Biochemist: What is the target here, and what are we starting from? I have an anti-sigma factor antagonist from Eubacteriales, possibly one domain of it, and a nanobody to improve against it. Proteins of this class help control bacterial transcription by binding an anti-sigma factor. Numbering runs straight along each chain shown, not by an antibody scheme.

Target: MPVETQLNVKTRDAGGKTLIFDLSGDLTRQGEEEMISSYTLASRRGTIKFIYNFARVGDINSTGIAILIGIISEARKSNNQKIIVCNLNPHYEKVFKMVGLPKYIEIVSEEKQALEDRV
Starting nanobody: DVQLVESGGGLVQPGGSLRLSCAASGDISSSSIMGWYRQAPGKQRELVATILPGDLPAYADSVKGRFTISRDNAKNTVYLQMNSLRPEDTAVYYCNAVVLGGRYSIYFYWGQGTLVTVSS

Here is the predicted structure of the unmutated complex.
């Protein structure tokens, strides 16, 4: 059985207090520090629109979902932060939608849609 | 494997309240997503409420403000408090658990259902 691929997070500044988080590897417990620290730093620096790009994410497990939800919960405390997810594998996209995550985050197909100023 | 057992359904007058319980056993954790779905006669099964890790709830618009989902992780039990019940809430209510195991493994577990009837 192959071992989990370490999660890495790289950021791209999109202007307008918008930051893109390019995720690669597996979203599991191993990725917690990278996910939390990158969010926290961006939030402290004034980011208000957080775009999580899942294009290079492999596996997602229940612990990985919990990490993402922890970030959602922190963003809700700020009242003005928006979290957008793009390029999610269709199987995971279906699960995210089924369990009600769209009540808290925007799920779009491509990064271009995440960068559009909607509503 | 996960087993889910619902209880608390019954007959209630409009405006009344019921509390549903779903006891889970087997390989389940506090990181699992649990929830309630319902199916009225002639309709498709629809989301009512989910409780996400960290006890973050998500509600269908039709029940928001009237229903409350909660979880007791020590008892592996999820509750749905249903207040201000309306006839359109009449349905079989199913408990659900979703477990993501990695390698695109996604497991869905369903209870047997418990009937809720809201009628004068």
């Amino acid at each position: 059985m192959p071992v989990e691929t370490q999660l890495n997070v790289k950021t791209r500044d999109a202007g307008g207090k918008t930051l893109i988080f390019d995720l690669s590897g597996d979203l599991t417990r191993q990725g917690e520090e990278e996910m939390i620290s990158s969010y926290t730093l961006a939030s402290r620096r004034g980011t208000i629109k957080f775009i999580y790009n899942f294009a290079r994410v492999g596996d997602i497990n229940s612990t990985g979902i919990a990490i993402l939800i922890g970030i959602i919960s922190e963003a809700r405390k700020s009242n003005n932060q928006k979290i957008i997810v793009c390029n999610l594998n269709p199987h995971y996209e279906k699960v995210f939608k089924m369990v009600g995550l769209p009540k808290y985050i925007e799920i779009v197909s491509e990064e271009k849609q995440a960068l559009e100023d909607r509503v | 494997d996960v087993q889910l057992v619902e209880s608390g359904g019954g007959l209630v007058q409009p405006g009344g309240s019921l509390r549903l319980s779903c006891a889970a056993s087997g390989d389940i954790s506090s990181s699992s997503i649990m929830g309630w779905y319902r199916q009225a006669p002639g309709k498709q099964r629809e989301l009512v409420a989910t409780i996400l890790p960290g006890d973050l709830p998500a509600y269908a618009d039709s029940v928001k403000g009237r229903f409350t989902i909660s979880r007791d992780n020590a008892k592996n039990t999820v509750y749905l408090q249903m207040n201000s019940l309306r006839p359109e809430d009449t349905a079989v209510y199913y408990c659900n658990a979703v477990v993501l195991g990695g390698r695109y493994s996604i497991y869905f577990y369903w209870g047997q259902g418990t009937l809720v009837t809201v009628s004068s």

Structural biologist: Everything we discuss, structures and binding effects alike, is computed; none of it has been measured in a laboratory, and whether any of these designs really binds is unknown.

Biochemist: Where does the nanobody sit in the starting model?

Structural biologist: It covers a largely greasy surface. One target helix offers Ser62, Ile65, Ala66 and Ile69, with Arg76 further along. Tyr92, Val95 and Met98 form a second patch, running into Val99, Leu101, Lys103 and Tyr104. The loop from Gly58 to Asn61 lies at the edge, near Pro2. In the binder, CDR2 residues Leu52 and Leu56 cover Ile69 and its neighbours, while CDR3 residue Leu100 packs among the target's Ile60, Asn61, Ile65 and Tyr92. Framework residue Asp61 forms a salt bridge with the target's Lys103. This design is the first baseline.

Biochemist: Take p.Asn96Leu, in CDR3. What does the edit do?

Structural biologist: The mutant ranks level with the baseline, which stays as it is. Binder Asn96 only grazes the target's Met98, and Leu96 finds no lasting contact at all. With so little at stake in the old contact, a flat prediction is unsurprising.

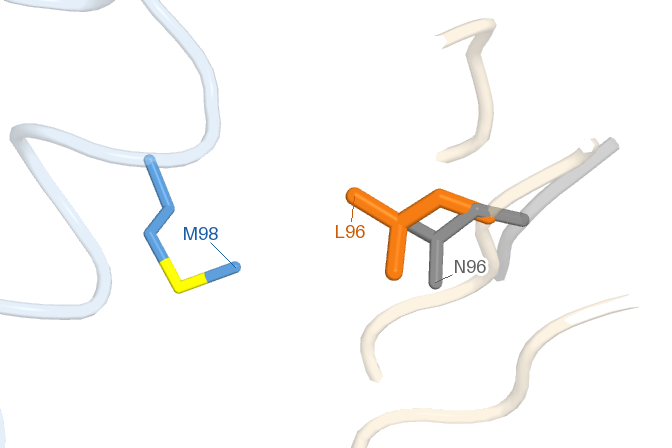
Close-up of p.Asn96Leu near the target's Met98, with the old side chain in gray, the new one in orange and the target residue in blue. Here and below, any dashes link polar atoms that lie close in one sampled model; the description keeps to bonds found in a majority of the models.

Biochemist: Next, p.Ser31His + p.Val99Leu + p.Tyr104Phe, one edit in CDR1 and two in CDR3?

Structural biologist: No real change in predicted binding, so the baseline is kept. Ser31 packs on the target's Ser62; His31 also reaches Thr63 and hydrogen-bonds to it. Leu99 grazes Ser62 much as Val99 does. Binder Tyr104 packs on Gly58 and Tyr92, whereas Phe104 shifts to Asn89 and His91. Gains and losses may cancel, but the edits can't be judged separately here.

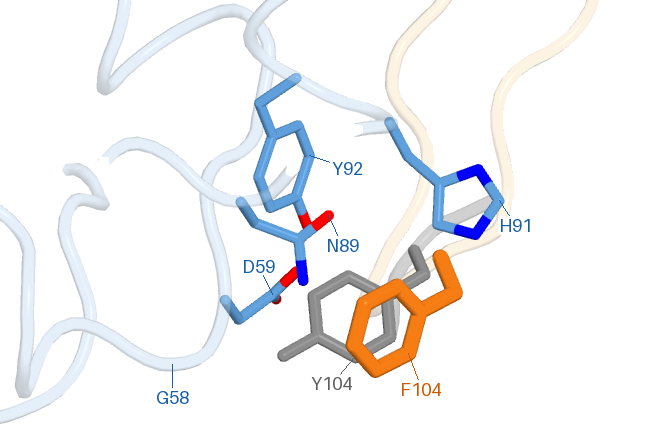
Close-up of p.Tyr104Phe with the target's Gly58, Asp59, Asn89, His91 and Tyr92.

Biochemist: What about p.Leu56His, in CDR2?

Structural biologist: It is expected to hurt badly, and the baseline stands. Leu56 packs against the target's Ile69, Arg76 and Tyr104. For the His56 mutant, the model can't place the binder with any confidence, so there are no new contacts to read. A likely reason is polarity: histidine suits this partly greasy patch less well than leucine.

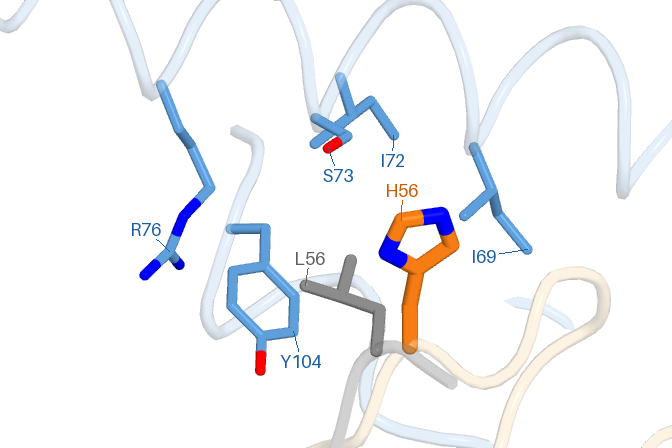
Close-up of p.Leu56His with the target's Ile69, Ile72, Ser73, Arg76 and Tyr104.

Biochemist: And p.Leu56Trp + p.Leu100Asp, which touches CDR2 and CDR3 together?

Structural biologist: The double mutant falls far behind in the prediction and isn't carried forward. Again, no trustworthy placement emerges. Before the edits, Leu56 covers Ile69, Arg76 and Tyr104 of the target, and Leu100 packs on Ile60, Asn61, Ile65 and Tyr92 while its backbone hydrogen-bonds to Ser62. A charged aspartate is a poor match for that greasy pocket, which may explain much of the loss, but Trp56 can't be cleared.

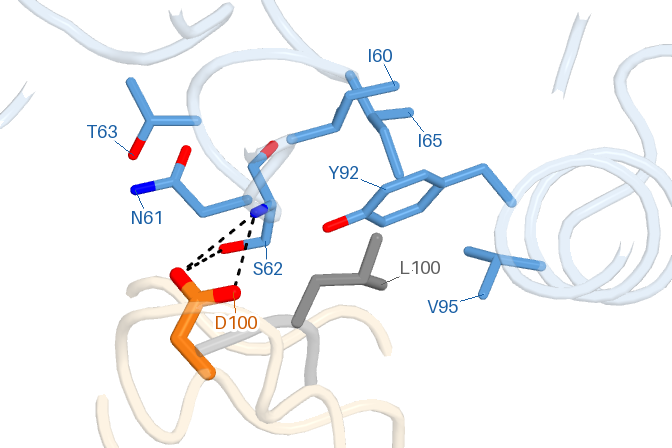
Close-up of p.Leu100Asp with the target's Ile60, Asn61, Ser62, Thr63, Ile65, Tyr92 and Val95.

Biochemist: Now p.Gly54Asn + p.Arg103Lys + p.Phe108Tyr?

Structural biologist: This mutant ranks higher than the baseline and replaces it. Asn54, in CDR2, lightly touches the target's Ala66, Ile69 and Gly70, where Gly54 makes no steady contact. In CDR3, Lys103 gives up Arg103's packing on Pro2 but keeps the backbone hydrogen bond to Asp59. Tyr108 stays on Met98, as Phe108 does, and the unedited binder Tyr104 now also packs on Asp59. The new contacts are modest, and the credit belongs to the set, not to any one edit.

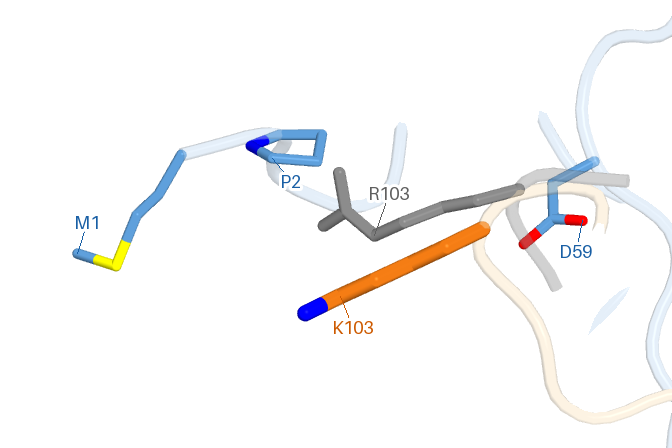
Close-up of p.Arg103Lys with the target's Met1, Pro2 and Asp59.

Biochemist: On that new baseline, p.Gly101Arg + p.Ser105Lys, both in CDR3?

Structural biologist: Predicted binding is stronger, and this pair becomes part of the baseline. The contacts don't say why. Arg101 merely grazes the target's Asn61, just as Gly101 does, and neither Ser105 nor Lys105 holds a steady contact. Both edits add positive charge, but nothing in the model ties that charge to a target residue, and the two are not separated.

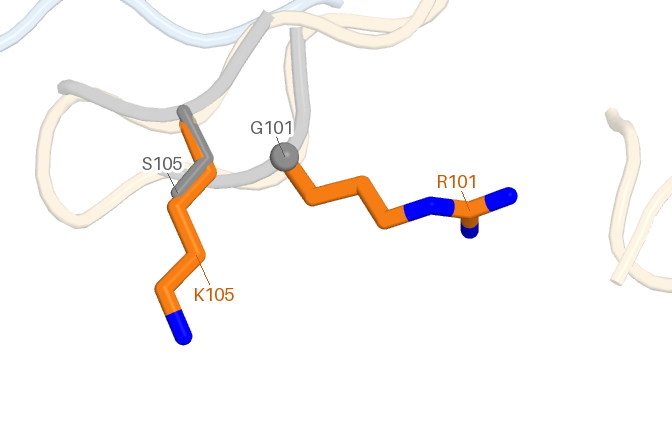
Close-up of p.Gly101Arg + p.Ser105Lys, with no target residue close enough to be drawn.

Biochemist: How does p.Pro57Trp + p.Tyr104His fare?

Structural biologist: It comes out behind in the prediction, so the baseline is unchanged. Yet the visible contacts survive. Position 57, in CDR2, keeps its backbone hydrogen bond to the target's Tyr104. His104 stays on Gly58 and Asp59, keeps its backbone hydrogen bond to Asp59, and adds a hydrogen bond to Tyr92. Leu56 even gains packing on Ser73. The contacts don't explain the loss, and the pair alone can't assign it.

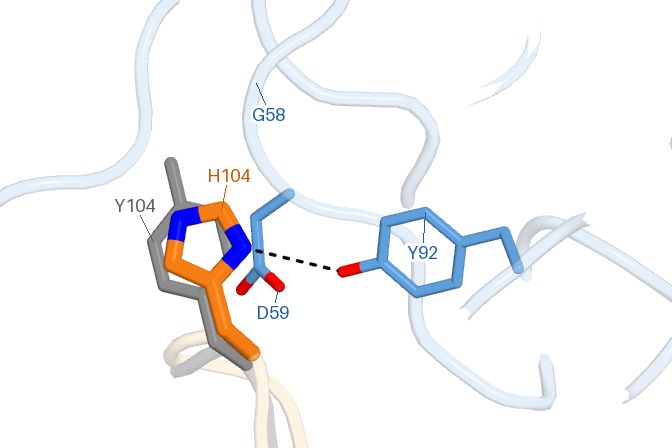
Close-up of p.Tyr104His with the target's Gly58, Asp59 and Tyr92.

Biochemist: And p.Ile33Lys + p.Pro57Arg, in CDR1 and CDR2?

Structural biologist: Predicted binding is far weaker, and the pair is dropped. Ile33 packs on the target's Ile65 and Val99, while Pro57 supplies a backbone hydrogen bond to Tyr104. With both replaced, the binder has no reliable placement. A charged lysine facing two greasy side chains is a plausible cause, though Arg57 may contribute.

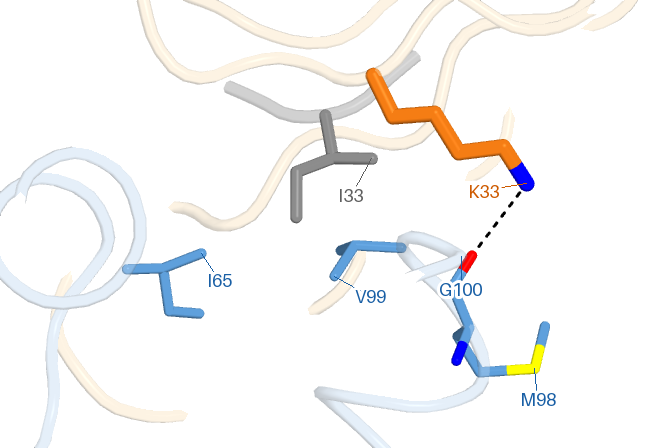
Close-up of p.Ile33Lys with the target's Ile65, Met98, Val99 and Gly100.

Biochemist: What if leucine becomes aromatic, as in p.Leu100Phe?

Structural biologist: The mutant ranks lower than the baseline and is set aside. Phe100 still packs on the target's Asn61 and Ile65, and now on Ser62, but it loses Ile60, Tyr92 and the backbone hydrogen bonds to Ser62. Nearby, Ser31 lets go of Ser62, and Lys103 trades its backbone hydrogen bond to Asp59 for packing. The bulkier ring probably fits this pocket less well than leucine.

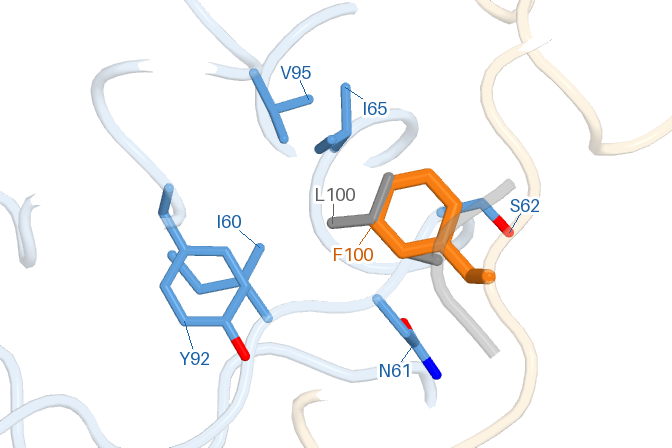
Close-up of p.Leu100Phe with the target's Ile60, Asn61, Ser62, Ile65, Tyr92 and Val95.

Biochemist: The same kind of swap in CDR2, then: p.Leu52Phe?

Structural biologist: This one comes out ahead in the prediction and becomes the new baseline. Leu52 packs on the target's Ile69, Val99 and Tyr104; Phe52 keeps Ile69 and Val99 and takes up Leu101 in place of Tyr104. Around it, Ala58 moves from Gly100 to Lys103 of the target, and binder Tyr104 gains packing on Tyr92. Because the edit stands alone, the gain is its own. The larger greasy ring probably suits this greasy patch.

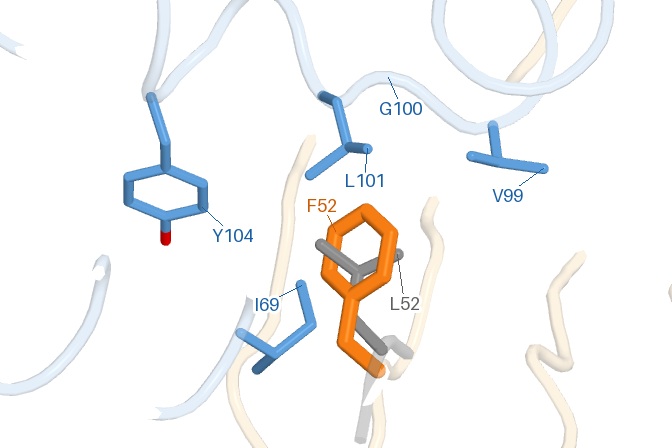
Close-up of p.Leu52Phe with the target's Ile69, Val99, Gly100, Leu101 and Tyr104.

Biochemist: Back in CDR1, what does p.Ser31Asp do?

Structural biologist: It is expected to hurt, and the baseline holds. On contacts alone you might guess otherwise: Asp31 keeps Ser62, adds packing on Ala66 and forms a hydrogen bond to Thr63, all on the target. The contacts therefore don't account for the result. It's a useful reminder that an extra hydrogen bond doesn't guarantee stronger predicted binding.

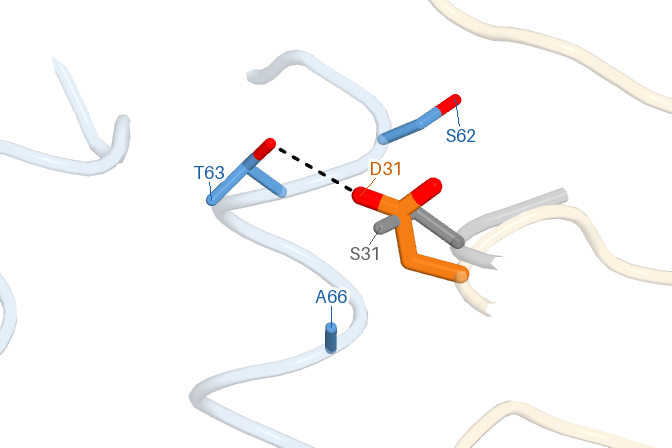
Close-up of p.Ser31Asp with the target's Ser62, Thr63 and Ala66.

Biochemist: And p.Tyr104His by itself, on the current baseline?

Structural biologist: It's a tie in the prediction, so the baseline remains. His104 keeps the backbone hydrogen bond to the target's Asp59 and exchanges packing on Tyr92 for a hydrogen bond to it. One interaction may simply stand in for the other. This also shifts suspicion for the earlier p.Pro57Trp + p.Tyr104His loss towards Trp57, with some doubt, since that pair was tried before Phe52 was present.

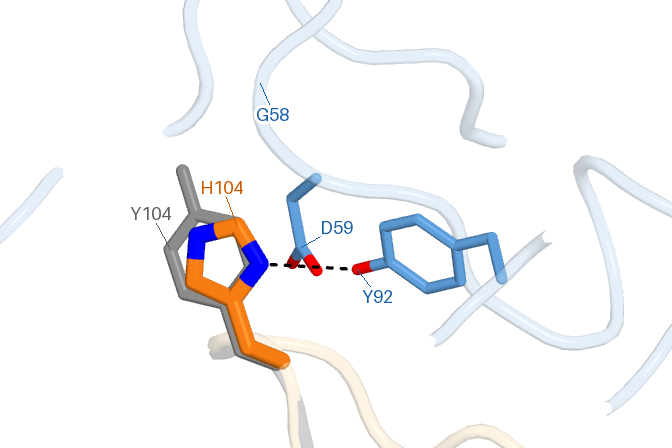
Close-up of p.Tyr104His, on the baseline carrying Phe52, with the target's Gly58, Asp59 and Tyr92.

Biochemist: Consider p.Leu56Phe + p.Leu100His + p.Gly102Asp.

Structural biologist: The triple mutant ranks far lower and is discarded. It leaves both leucine sites altered and no dependable placement of the binder. Leu56 had covered Ile69, Arg76 and Tyr104 of the target, Leu100 had filled the pocket around Ile60, Ile65 and Tyr92, and Gly102 had only brushed Asp59 and Asn61. Polar histidine is probably a poor substitute for Leu100, but the blame can't be divided among the edits.

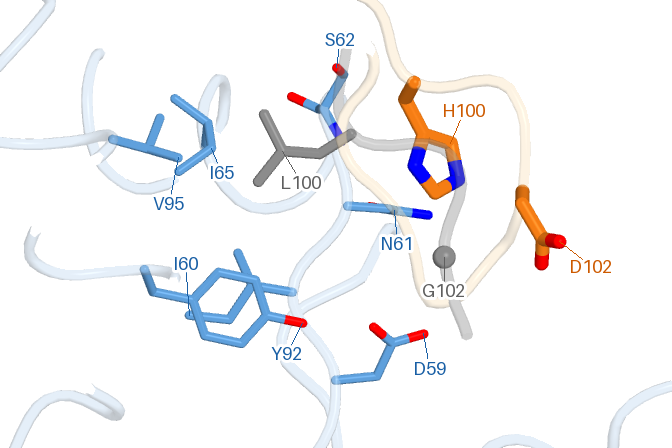
Close-up of p.Leu100His + p.Gly102Asp, laid onto the earlier design's pose, with the target's Asp59, Ile60, Asn61, Ser62, Ile65, Tyr92 and Val95.

Biochemist: Then p.Lys103Tyr + p.Tyr104Asn, neighbours in CDR3?

Structural biologist: Predicted binding is essentially unchanged, and the baseline is retained. Tyr103 keeps both the packing on the target's Pro2 and the backbone hydrogen bond to Asp59. Asn104 also keeps its backbone hydrogen bond to Asp59, and hydrogen-bonds to Tyr92 where the tyrosine had packed. The preserved backbone bonds may be why such different side chains are tolerated.

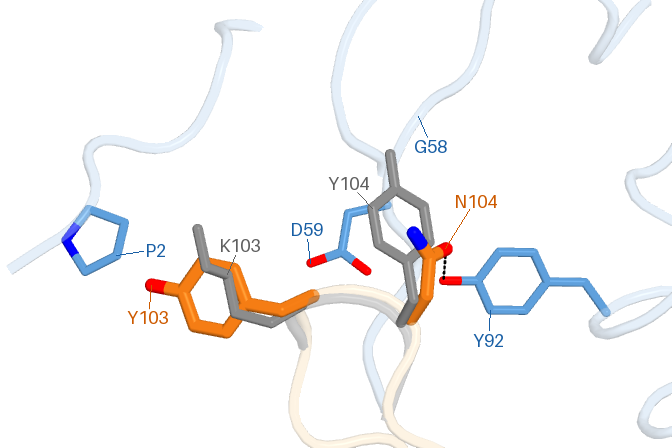
Close-up of p.Lys103Tyr + p.Tyr104Asn with the target's Pro2, Gly58, Asp59 and Tyr92.

Biochemist: What about p.Gly102Glu?

Structural biologist: It ranks on a par with the baseline, which doesn't change. Gly102 grazes the target's Asp59 and Asn61; Glu102 grazes only Asp59. Two acids near each other might be expected to repel, but no penalty shows, perhaps because the contact is so slight.

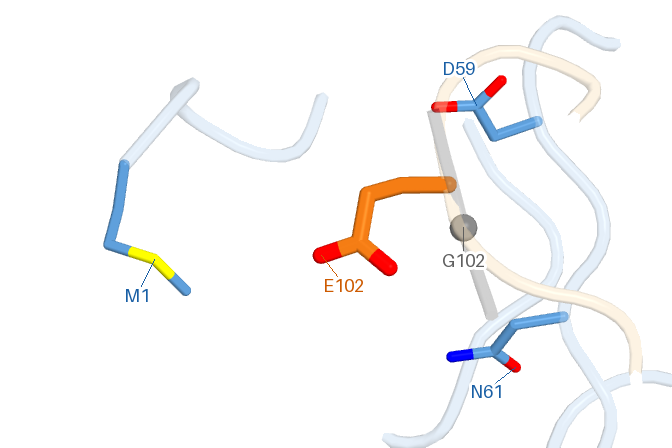
Close-up of p.Gly102Glu with the target's Met1, Asp59 and Asn61.

Biochemist: And p.Ala58Ile + p.Lys103Arg?

Structural biologist: The pair is predicted to bind less well, so it isn't adopted. Locally it looks richer: Ile58 packs on Gly100, Lys103 and Tyr104 of the target, while Arg103 forms a salt bridge with Asp59 and packs on Asn89 and Tyr92. Elsewhere, though, Leu56 loses Arg76, Tyr59 loses its backbone hydrogen bond to the target's Lys103, and Leu100 loses Ile60. Those losses may outweigh the gains. Bulkier Ile58 could be disturbing CDR2, but the edits aren't separated.

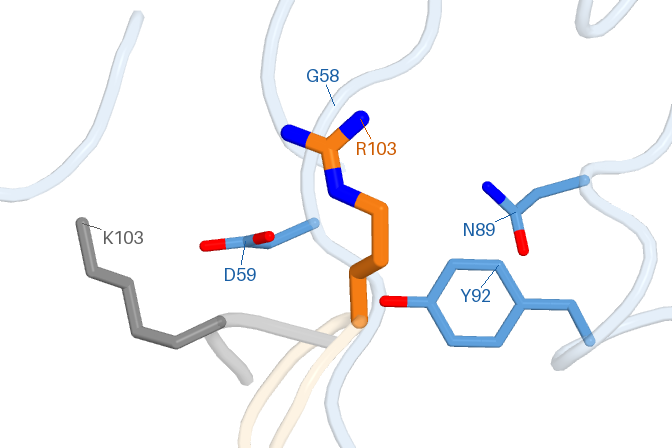
Close-up of p.Lys103Arg, with the old binder laid onto the new pose, and the target's Gly58, Asp59, Asn89 and Tyr92.

Biochemist: How about p.Ser31Arg + p.Lys103Gly?

Structural biologist: The prediction barely separates it from the baseline, which is kept. Arg31 packs on the target's Thr63 instead of Ser62. Gly103 loses the packing on Pro2 but retains the backbone hydrogen bond to Asp59. That fits the idea that the backbone at 103 matters more than its side chain, though a small gain at one site could hide a small loss at the other.

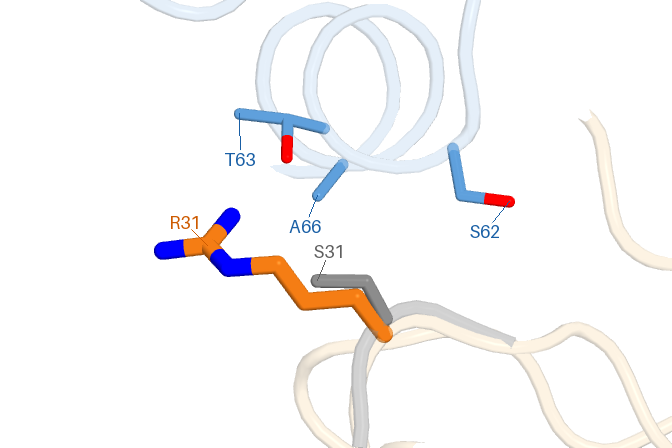
Close-up of p.Ser31Arg with the target's Ser62, Thr63 and Ala66.

Biochemist: So which design ends up on top?

Structural biologist: The p.Leu52Phe mutant, which also carries Asn54, Arg101, Lys103, Lys105 and Tyr108. Its predicted binding is far stronger than the starting design's, and its modelled interface is confident.

Best design: DVQLVESGGGLVQPGGSLRLSCAASGDISSSSIMGWYRQAPGKQRELVATIFPNDLPAYADSVKGRFTISRDNAKNTVYLQMNSLRPEDTAVYYCNAVVLRGKYKIYYYWGQGTLVTVSS

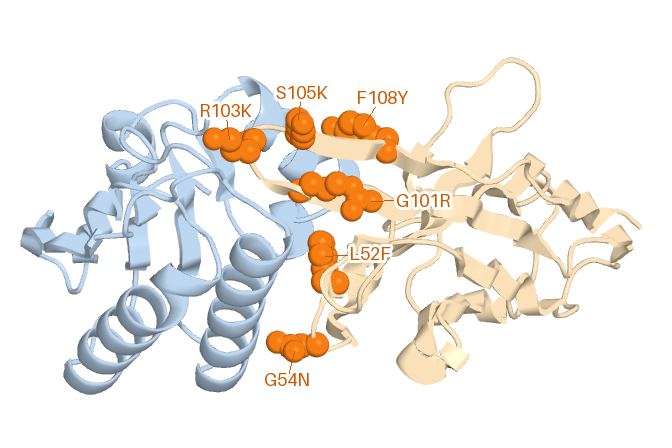
The whole final complex, with the target in pale blue, the binder in pale orange and the side chains that differ from the start as orange spheres.

Biochemist: What does this target want from a binder?

Structural biologist: Above all, the predictions favor greasy side chains of the right size. At 52, phenylalanine beats leucine over Ile69, Val99 and Leu101. At 100, leucine is preferred: phenylalanine alone ranks lower, and aspartate and histidine appear only in mutants that fall far behind. At 56, keep leucine, since histidine alone is very costly; tryptophan and phenylalanine also fail there, but only alongside changes at 100. Ile33 looks worth keeping against Ile65 and Val99, though lysine was tried only together with Arg57.

Biochemist: And the less greasy positions?

Structural biologist: Serine is a safe choice at 31. Aspartate ranks lower there, while histidine and arginine show no net effect in combinations. Keep Pro57 and Ala58 as a precaution, because every mutant changing either one ranks lower, always with a second edit. Positions 103 and 104 accept varied side chains while their backbones hold Asp59; arginine at 103 remains uncertain. Glu102 and Leu96 are neutral. Asn54, Lys103 and Tyr108 share one gain, Arg101 and Lys105 another, so none has proven value alone.

Biochemist: What about residues nobody changed?

Structural biologist: Tyr37 and Thr50 use their side chains to hydrogen-bond to the target's backbone at Met98 and Val99. Asp61 pairs with Lys103, Ile106 packs on His91, Tyr92 and Val95, and Trp110 covers Met98. They persist in the best model, so keeping them is sensible, but their importance is untested. What to avoid, as the predictions have it, is polar or charged groups in the greasy pockets, and judging an edit by its new contacts alone.